Substitutions in an antibody Fv directed at TonB

A phenylalanine on a loop near the end of the target chain is the most distinctive residue of this site, an aromatic ring beside a stretch of β-sheet and a small loop rich in serine and glycine. The target is the bacterial energy transducer TonB, or possibly just one domain of it. All structures and binding effects here are computed rather than measured, and they may be mistaken.

Target sequence: MLLGHLEQHRRYPRGAERLRQQGVAYVRFAVDRQGNARNIRIGQSSGHPLLDAETLETVRRGSPVPAPPPEIGGDPVEVMVPVAFFIRRR

Starting Fv: VH: QVQLQQSGAELVRPGTSVKVSCKASGYTFTDYPIEWIKQRPGQGLEWIGVIYPYNGKTNYNEKFRVKATLTADKSSSTAYMQLSSLTSDDSAVYFCARQLFEYWGQGTLVTVSA VL: DIVMTQAAPSVPVTPGESVSISCRSSKSLELGDGKPLLFWFLQRPGQSPQVLIYRASDRFSGVPDRFSGSGSGTAFTLRISRVEAEDVGVYYCMQMFMPEPTFGSGTRLEIK

Folding the sequences together gives this model.
């Protein structure tokens, strides 16, 4: 749910694509019961500042995200999720 | 062409330290993290940790946090792994790899022998 | 931590036939597009591992099309058709869903 939601909002930065930069950034943020994403920061860098910057923006653009299920306690709920950047081959 | 060239085999005594190098060429060294992987003879692969050469930050597998120290020298495009307080359990082949594991060094055999 | 399980330590095969190698993860590796962060590697005797498959089903450049990956969620398969002698080695799966990559224990492909 959350990963699919974020994937829909991910954009490949033009500069990173031109330089053929690839990687996986891991983003941390807190999700409230309404799905608002707060305290968005990089938990583990992709190794590329442009991909890391887009990762942060993907979460911002995608807020509100799917709300945490009732089984998951806490308000807000702290998460860390991967955002992947791979260049497709045609 | 991307290449990771590792330093040669090491034969060392227990209780000492060893430093393995991994020299990168064919790409911009500071653009990609370097991963380190252990493989004991006849056994599988264990991830040791990663170093980000652009800022020197590291992340370790907790099993190796005390054993291994990862560093990078931007001026020589070389990543290093130091293993301390060596025991026979540290005898293994050690690989460096670039993020996404597309490119691997040739491996460095470390043998710890009394 | 995500545990990667390769239940078979070895798989025998007759040259020219097909074989499948299984890998399971203790947690879903799904990204939203159905491309799990699951890699397959081959390590031939005396060599470094080489990547064959990334994101469960995408072949790395130069990998023959007789290697194919499939699976989703927690269950993944590498299929090798028309097995050749040079395919002998140990096959590892690996996940990058979490920041700490973890490898399966490996499956040795052996020619009967």
């Amino acid at each position: 749910m959350l990963l699919g939601h974020l994937e829909q909002h991910r954009r490949y930065p033009r500069g990173a694509e031109r330089l053929r930069q690839q990687g996986v950034a891991y983003v941390r943020f807190a999700v409230d019961r309404q799905g608002n994403a707060r305290n968005i920061r990089i938990g583990q860098s992709s190794g590329h500042p442009l991909l890391d910057a887009e990762t942060l923006e993907t979460v911002r653009r995608g807020s509100p995200v799917p709300a945490p299920p009732p089984e998951i306690g806490g308000d807000p709920v702290e998460v860390m999720v991967p955002v992947a950047f791979f260049i497709r081959r045609r | 062409q991307v290449q990771l060239q590792q330093s040669g085999a090491e034969l060392v005594r227990p209780g000492t330290s060893v430093k393995v190098s991994c020299k990168a060429s064919g790409y911009t060294f500071t653009d990609y993290p370097i991963e380190w992987i252990k493989q004991r003879p006849g056994q599988g692969l264990e991830w040791i940790g990663v170093i980000y050469p652009y800022n020197g930050k590291t992340n370790y597998n907790e099993k190796f946090r005390v054993k291994a120290t990862l560093t990078a020298d931007k001026s020589s495009s070389t990543a290093y792994m130091q293993l301390s307080s060596l025991t026979s359990d540290d005898s293994a082949v050690y690989f460096c790899a670039r993020q996404l594991f597309e490119y691997w060094g040739q491996g460095t055999l470390v043998t710890v022998s009394a | 931590d995500i545990v990667m399980t390769q239940a078979a330590p070895s798989v025998p095969v007759t040259p020219g036939e097909s074989v499948s190698i299984s890998c399971r993860s203790s947690k879903s590796l799904e990204l939203g597009d159905g491309k799990p962060l699951l890699f397959w590697f081959l390590q031939r005797p005396g060599q470094s591992p080489q990547v064959l498959i990334y994101r469960a089903s995408d072949r790395f450049s130069g990998v023959p099309d007789r290697f194919s990956g499939s699976g989703s969620g927690t269950a993944f398969t590498l299929r090798i058709s028309r097995v050749e002698a040079e395919d002998v080695g140990v096959y590892y799966c690996m996940q990058m869903f979490m920041p700490e990559p973890t490898f399966g224990s490996g499956t040795r492909l052996e020619i009967k």

Numbering is sequential along each chain and follows no antibody scheme. Antibody residues carry VH or VL, and unprefixed residues belong to TonB. In the starting model, VL covers Phe86 and the strand residues Val24, Tyr26, Met80 and Pro82, while VH mainly meets the segment from Gln44 to His48. Each mutant is made from the working design, the best so far, and compared with it.

1. The predicted verdict on VL P99W is greatly reduced binding. The proline, in CDR-L3, rests against Tyr26, Gln44 and Met80, whereas the tryptophan mutant cannot be placed reliably on TonB. Probably the indole is too large for this spot, and the loop may also miss the proline's backbone constraint.

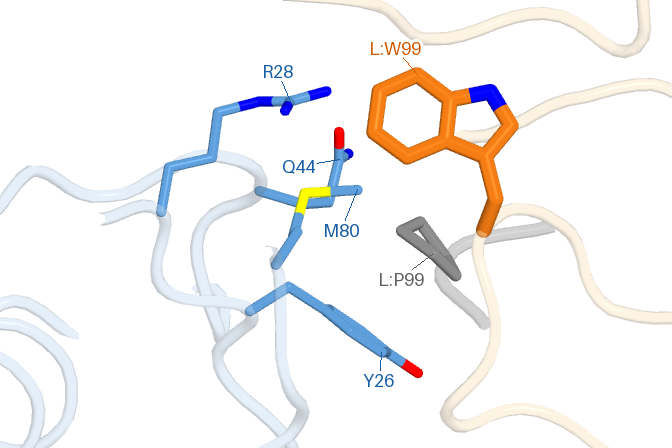
VL P99W, overlaid on the earlier design's pose near Tyr26, Arg28, Gln44 and Met80, with the old side chain gray, the new one orange and TonB residues blue. Throughout, dashed lines are the polar contacts of just the one model drawn; a bond that most other predictions lack is treated as absent in the text.

2. When VL L37F is introduced into the working design, predicted binding declines sharply. This CDR-L1 leucine lies against Val24, Pro82 and Phe86, and with phenylalanine there is no trustworthy model of the complex. Both side chains are hydrophobic, so I suspect the flat, larger ring is the wrong shape.

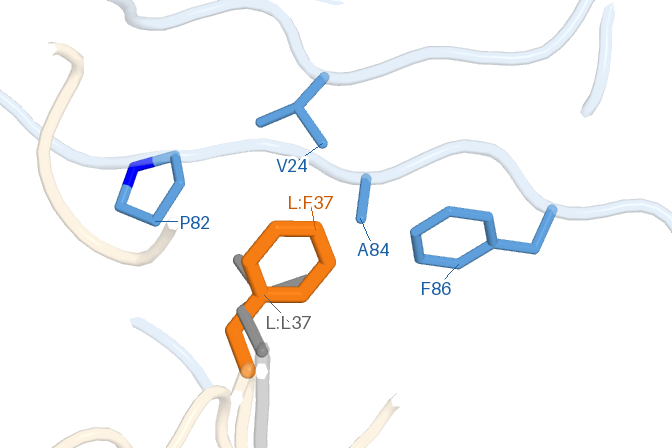
VL L37F beside Val24, Pro82, Ala84 and Phe86.

3. Relative to the working design, VL L37P makes the modelled interaction much weaker. Again the binding mode becomes uncertain. Proline is unlikely to reach across the patch that leucine covers, and it could distort CDR-L1 as well.

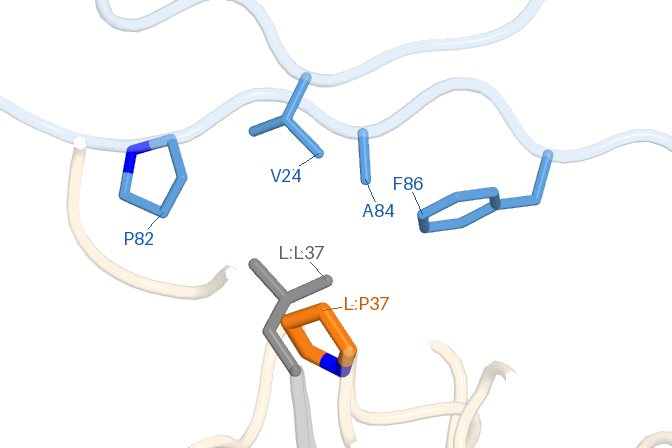
VL L37P with Val24, Pro82, Ala84 and Phe86.

4. One would expect the VL Y54F mutant to bind far more weakly than the working design. This framework tyrosine leans on Phe86, yet removing only its hydroxyl leaves the Fv without a convincing placement. The contacts do not explain this, since the tyrosine shows no hydrogen bond to TonB.

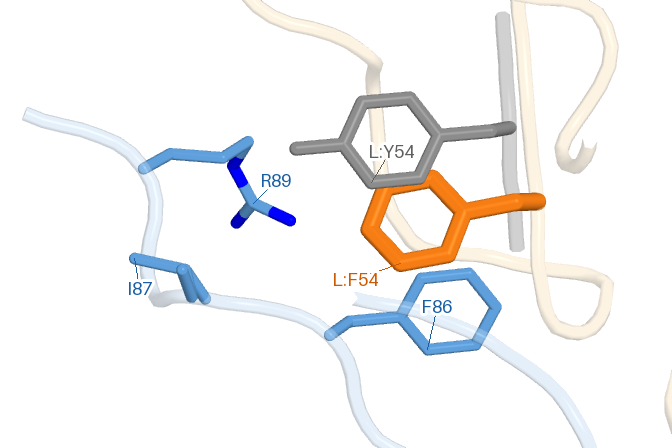
VL Y54F near Phe86, Ile87 and Arg89.

5. If VL F97E were made, binding would probably be severely compromised. The CDR-L3 phenylalanine sits against the helix residue Leu3 and against Pro82, and the glutamate mutant has no dependable bound arrangement. A carboxylate would presumably give up water here and find only nonpolar side chains in return.

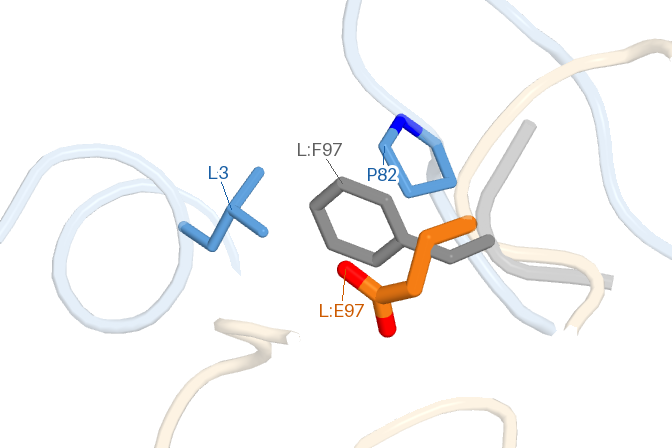
VL F97E next to Leu3 and Pro82.

6. The predicted grip of the VH Q99N mutant tightens. The CDR-H3 glutamine hydrogen-bonds to the backbone of Ser46, while the shorter asparagine only grazes Gln22 and Ser46. Elsewhere, the backbone of VL Pro99 gains a hydrogen bond to Gln44, so the shorter side chain may let the whole Fv settle better. This becomes the working design.

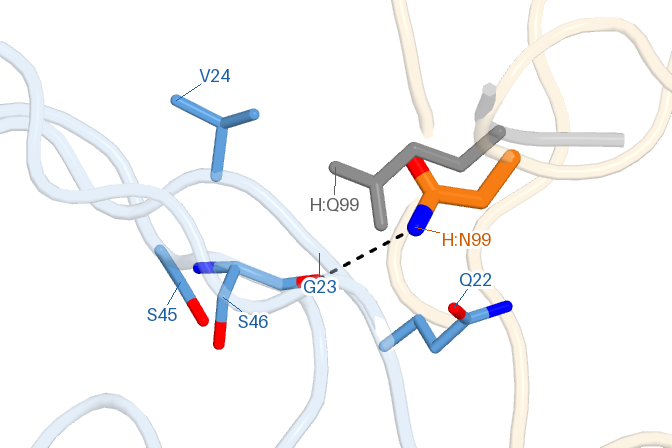
VH Q99N among Gln22, Gly23, Val24, Ser45 and Ser46.

7. For VL M98F, the computed verdict is a large loss of binding. The methionine hydrogen-bonds to Tyr26 through its backbone, which phenylalanine could in principle do too, yet the mutant yields no credible complex. Perhaps the rigid ring disturbs the shape of CDR-L3, but the contacts cannot settle that.

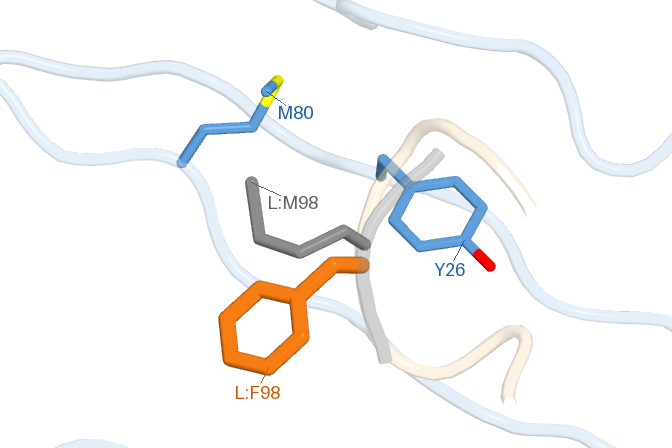
VL M98F, overlaid on the earlier design's pose, with Tyr26 and Met80.

8. With VH P33K in the working design, predicted binding improves greatly. The CDR-H1 proline lies against Gly47, whereas the lysine just brushes Ser45 and Ser46, and VH Asn99 picks up a hydrogen bond to the Gln22 backbone. A flexible, polar-tipped side chain may suit this serine-rich loop, though such light contacts hardly account for so large a gain. The substitution is kept.

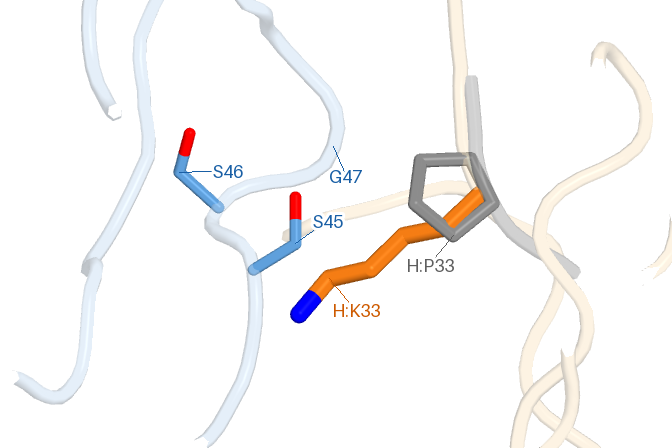
VH P33K alongside Ser45, Ser46 and Gly47.

9. VH Y54E leaves the modelled interaction neither clearly stronger nor weaker. In the starting Fv this CDR-H2 tyrosine touches Ser45 and Gly47, but in the working design it has no persistent contact with TonB, and the glutamate makes none either. That probably explains the indifference, and the tyrosine stays.

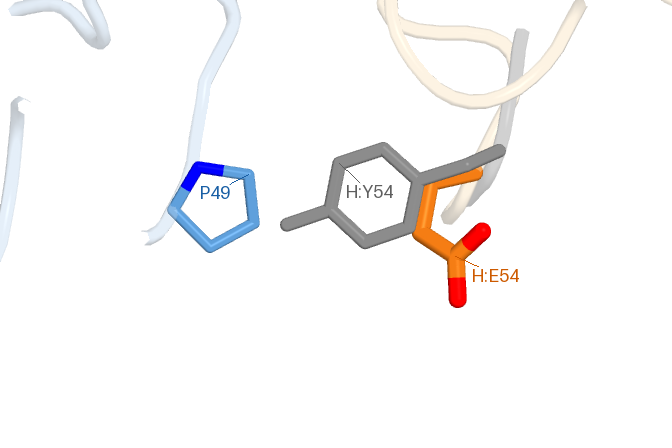
VH Y54E in the vicinity of Pro49.

10. The VL R55W mutant would be expected to bind much more weakly. Tryptophan meets Phe86 just as the CDR-L2 arginine does, but the neighbouring VL Tyr54 loses its contact with that ring, and VL Lys35 comes close to the similarly charged Arg88. The bulky indole seems to rearrange this edge of the interface, costing packing and adding repulsion.

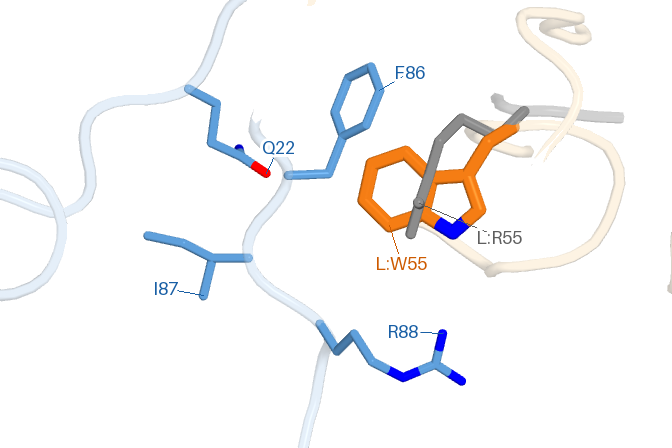
VL R55W with Gln22, Phe86, Ile87 and Arg88.

11. Were VL L37W made, binding would probably suffer badly. The leucine's seat on Val24, Pro82 and Phe86 gives way to a complex that cannot be modelled with confidence. Since phenylalanine, proline and tryptophan all fare poorly, I infer that the position depends on leucine's particular size and shape.

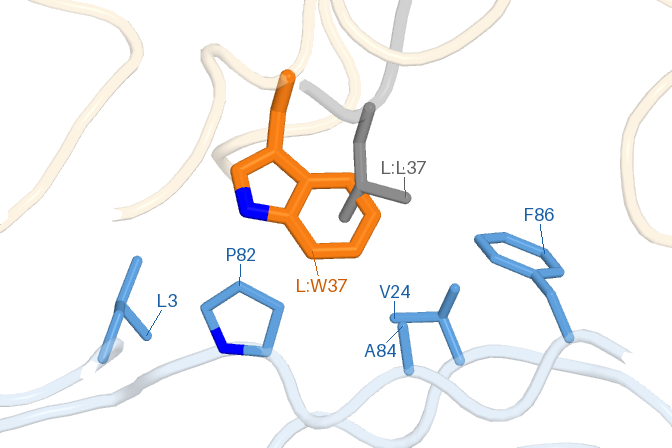
VL L37W amid Leu3, Val24, Pro82, Ala84 and Phe86.

12. The computed grip of the VL F97Y mutant neither tightens nor loosens appreciably. Tyrosine covers Leu3 and Pro82 as phenylalanine does, which suggests that the ring does the work and the hydroxyl is simply tolerated. The working design keeps its phenylalanine.

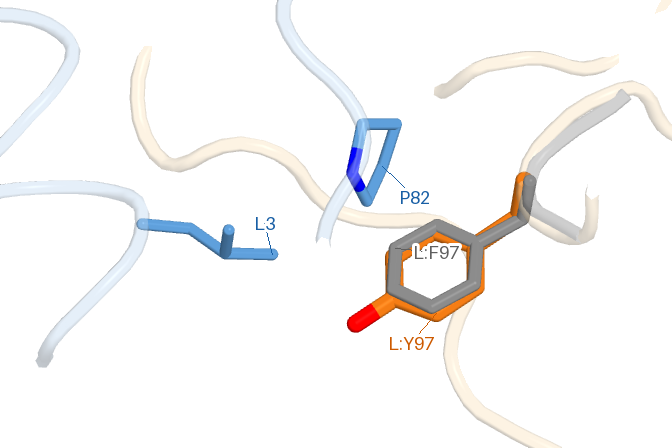
VL F97Y beside Leu3 and Pro82.

13. The prediction for VL P101K is improved binding. This CDR-L3 proline has no lasting contact with TonB, while the lysine reaches Gln44 and hydrogen-bonds to it. VL Met96 also gains packing against Val24, although VH Asn99 loses its bond to the Gln22 backbone. A long donor side chain plausibly suits the glutamine's amide, and the substitution is carried forward.

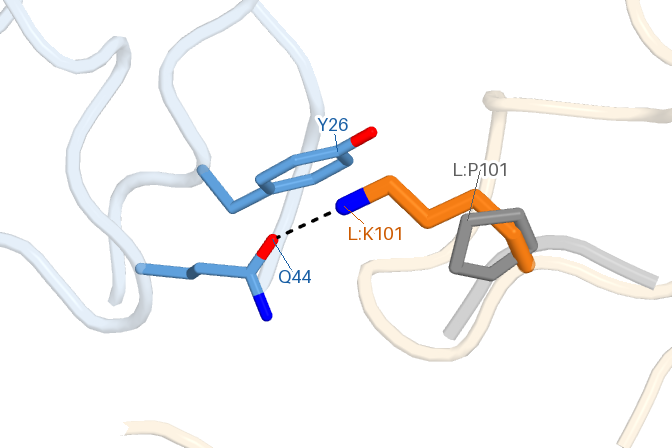
VL P101K with Tyr26 and Gln44.

14. When VL F97E is introduced into this newer working design, predicted binding falls steeply. This time the contacts can be read: where the ring lies firmly on Leu3 and Pro82, glutamate only skims them and Tyr26. The contact of VL Phe39 with Phe86 is lost, while VL Leu37 regains one. The result supports the inference that this patch needs a broad nonpolar surface.

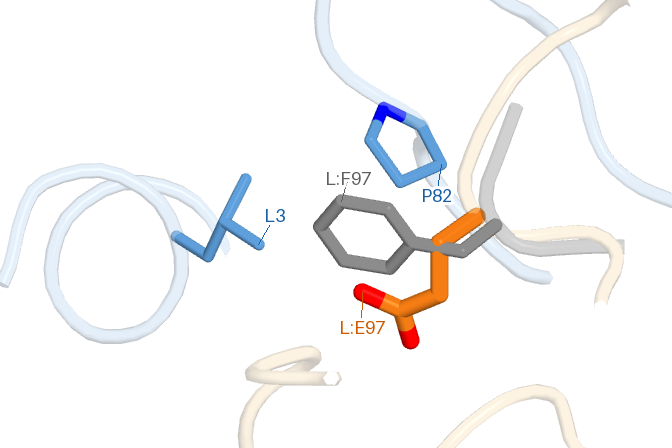
VL F97E near Leu3 and Pro82.

15. Compared with the working design, VL F39W leaves the modelled interaction about as strong. Either ring at this CDR-L1 position rests on Phe86, though the mutant loses the packing of VL Asp33 on Glu7 and of VL Met96 on Val24. There appears to be room for the larger ring but no net benefit, so phenylalanine is retained.

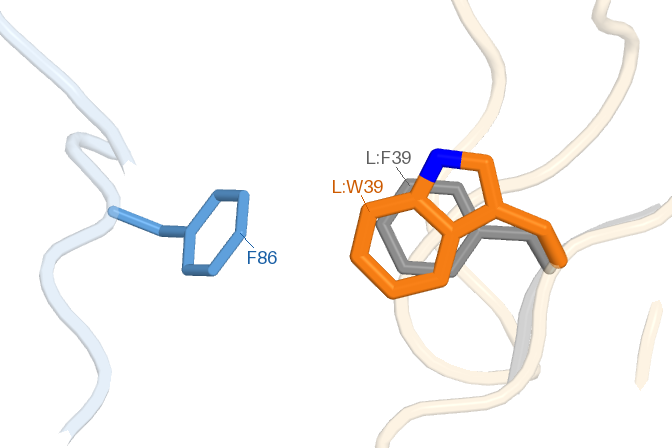
VL F39W next to Phe86.

16. One would expect the VH K33G mutant to bind more weakly. The lysine by now sits against Ser46, and glycine offers no regular contact. Gln44 also changes partners, losing its hydrogen bonds to VL Lys101 and the VL Pro99 backbone and forming new ones with VH Tyr52 and VH Asn59. The lysine may therefore help seat the Fv so that CDR-L3 can engage Gln44, and it stays.

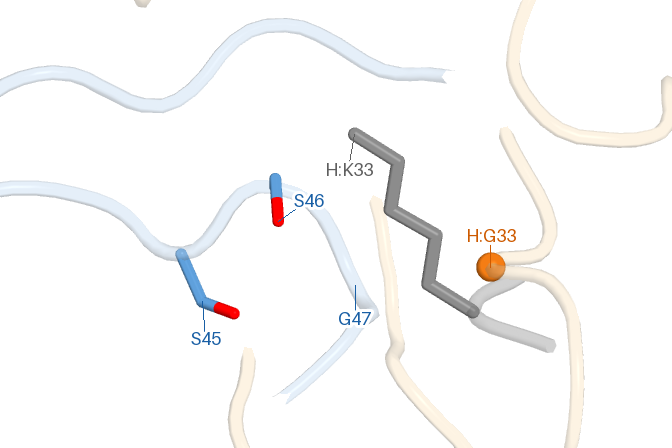
VH K33G by Ser45, Ser46 and Gly47.

The best design overall is mutant 13, which combines VH Q99N, VH P33K and VL P101K. It is predicted to bind far better than the starting Fv, and its interface is modelled with confidence.

Final Fv: VH: QVQLQQSGAELVRPGTSVKVSCKASGYTFTDYKIEWIKQRPGQGLEWIGVIYPYNGKTNYNEKFRVKATLTADKSSSTAYMQLSSLTSDDSAVYFCARNLFEYWGQGTLVTVSA VL: DIVMTQAAPSVPVTPGESVSISCRSSKSLELGDGKPLLFWFLQRPGQSPQVLIYRASDRFSGVPDRFSGSGSGTAFTLRISRVEAEDVGVYYCMQMFMPEKTFGSGTRLEIK

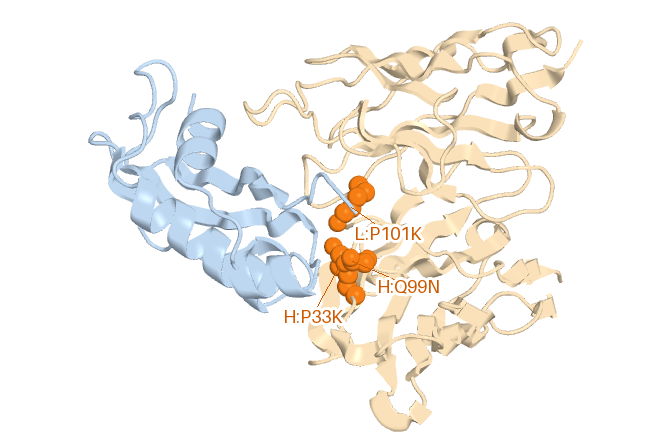
The whole final complex, with TonB pale blue, the Fv pale orange and side chains that differ from the start as orange spheres.

What the predictions favor against TonB is, first, a closely fitted nonpolar surface on VL. That means leucine at VL 37 over Val24 and Pro82, phenylalanine or tyrosine at VL 97 over Leu3 and Pro82, and proline at VL 99 against Tyr26, Gln44 and Met80, with methionine kept at VL 98. Around Phe86 they favor VL Tyr54, VL Arg55 and an aromatic ring at VL 39. VH Leu100 also meets Phe86, and VH Tyr32 and VH Tyr52 line the loop from Ser45 to His48, but these are untested.

The predicted gains come on the polar side of the site, from lysine at VH 33 beside Ser46, the shorter amide of asparagine at VH 99, and lysine at VL 101 as a donor to Gln44. The models argue against added aromatic bulk at VL 37, 55, 98 or 99, proline at VL 37, a carboxylate at VL 97, glycine in place of VH Lys33, and removing the hydroxyl of VL Tyr54.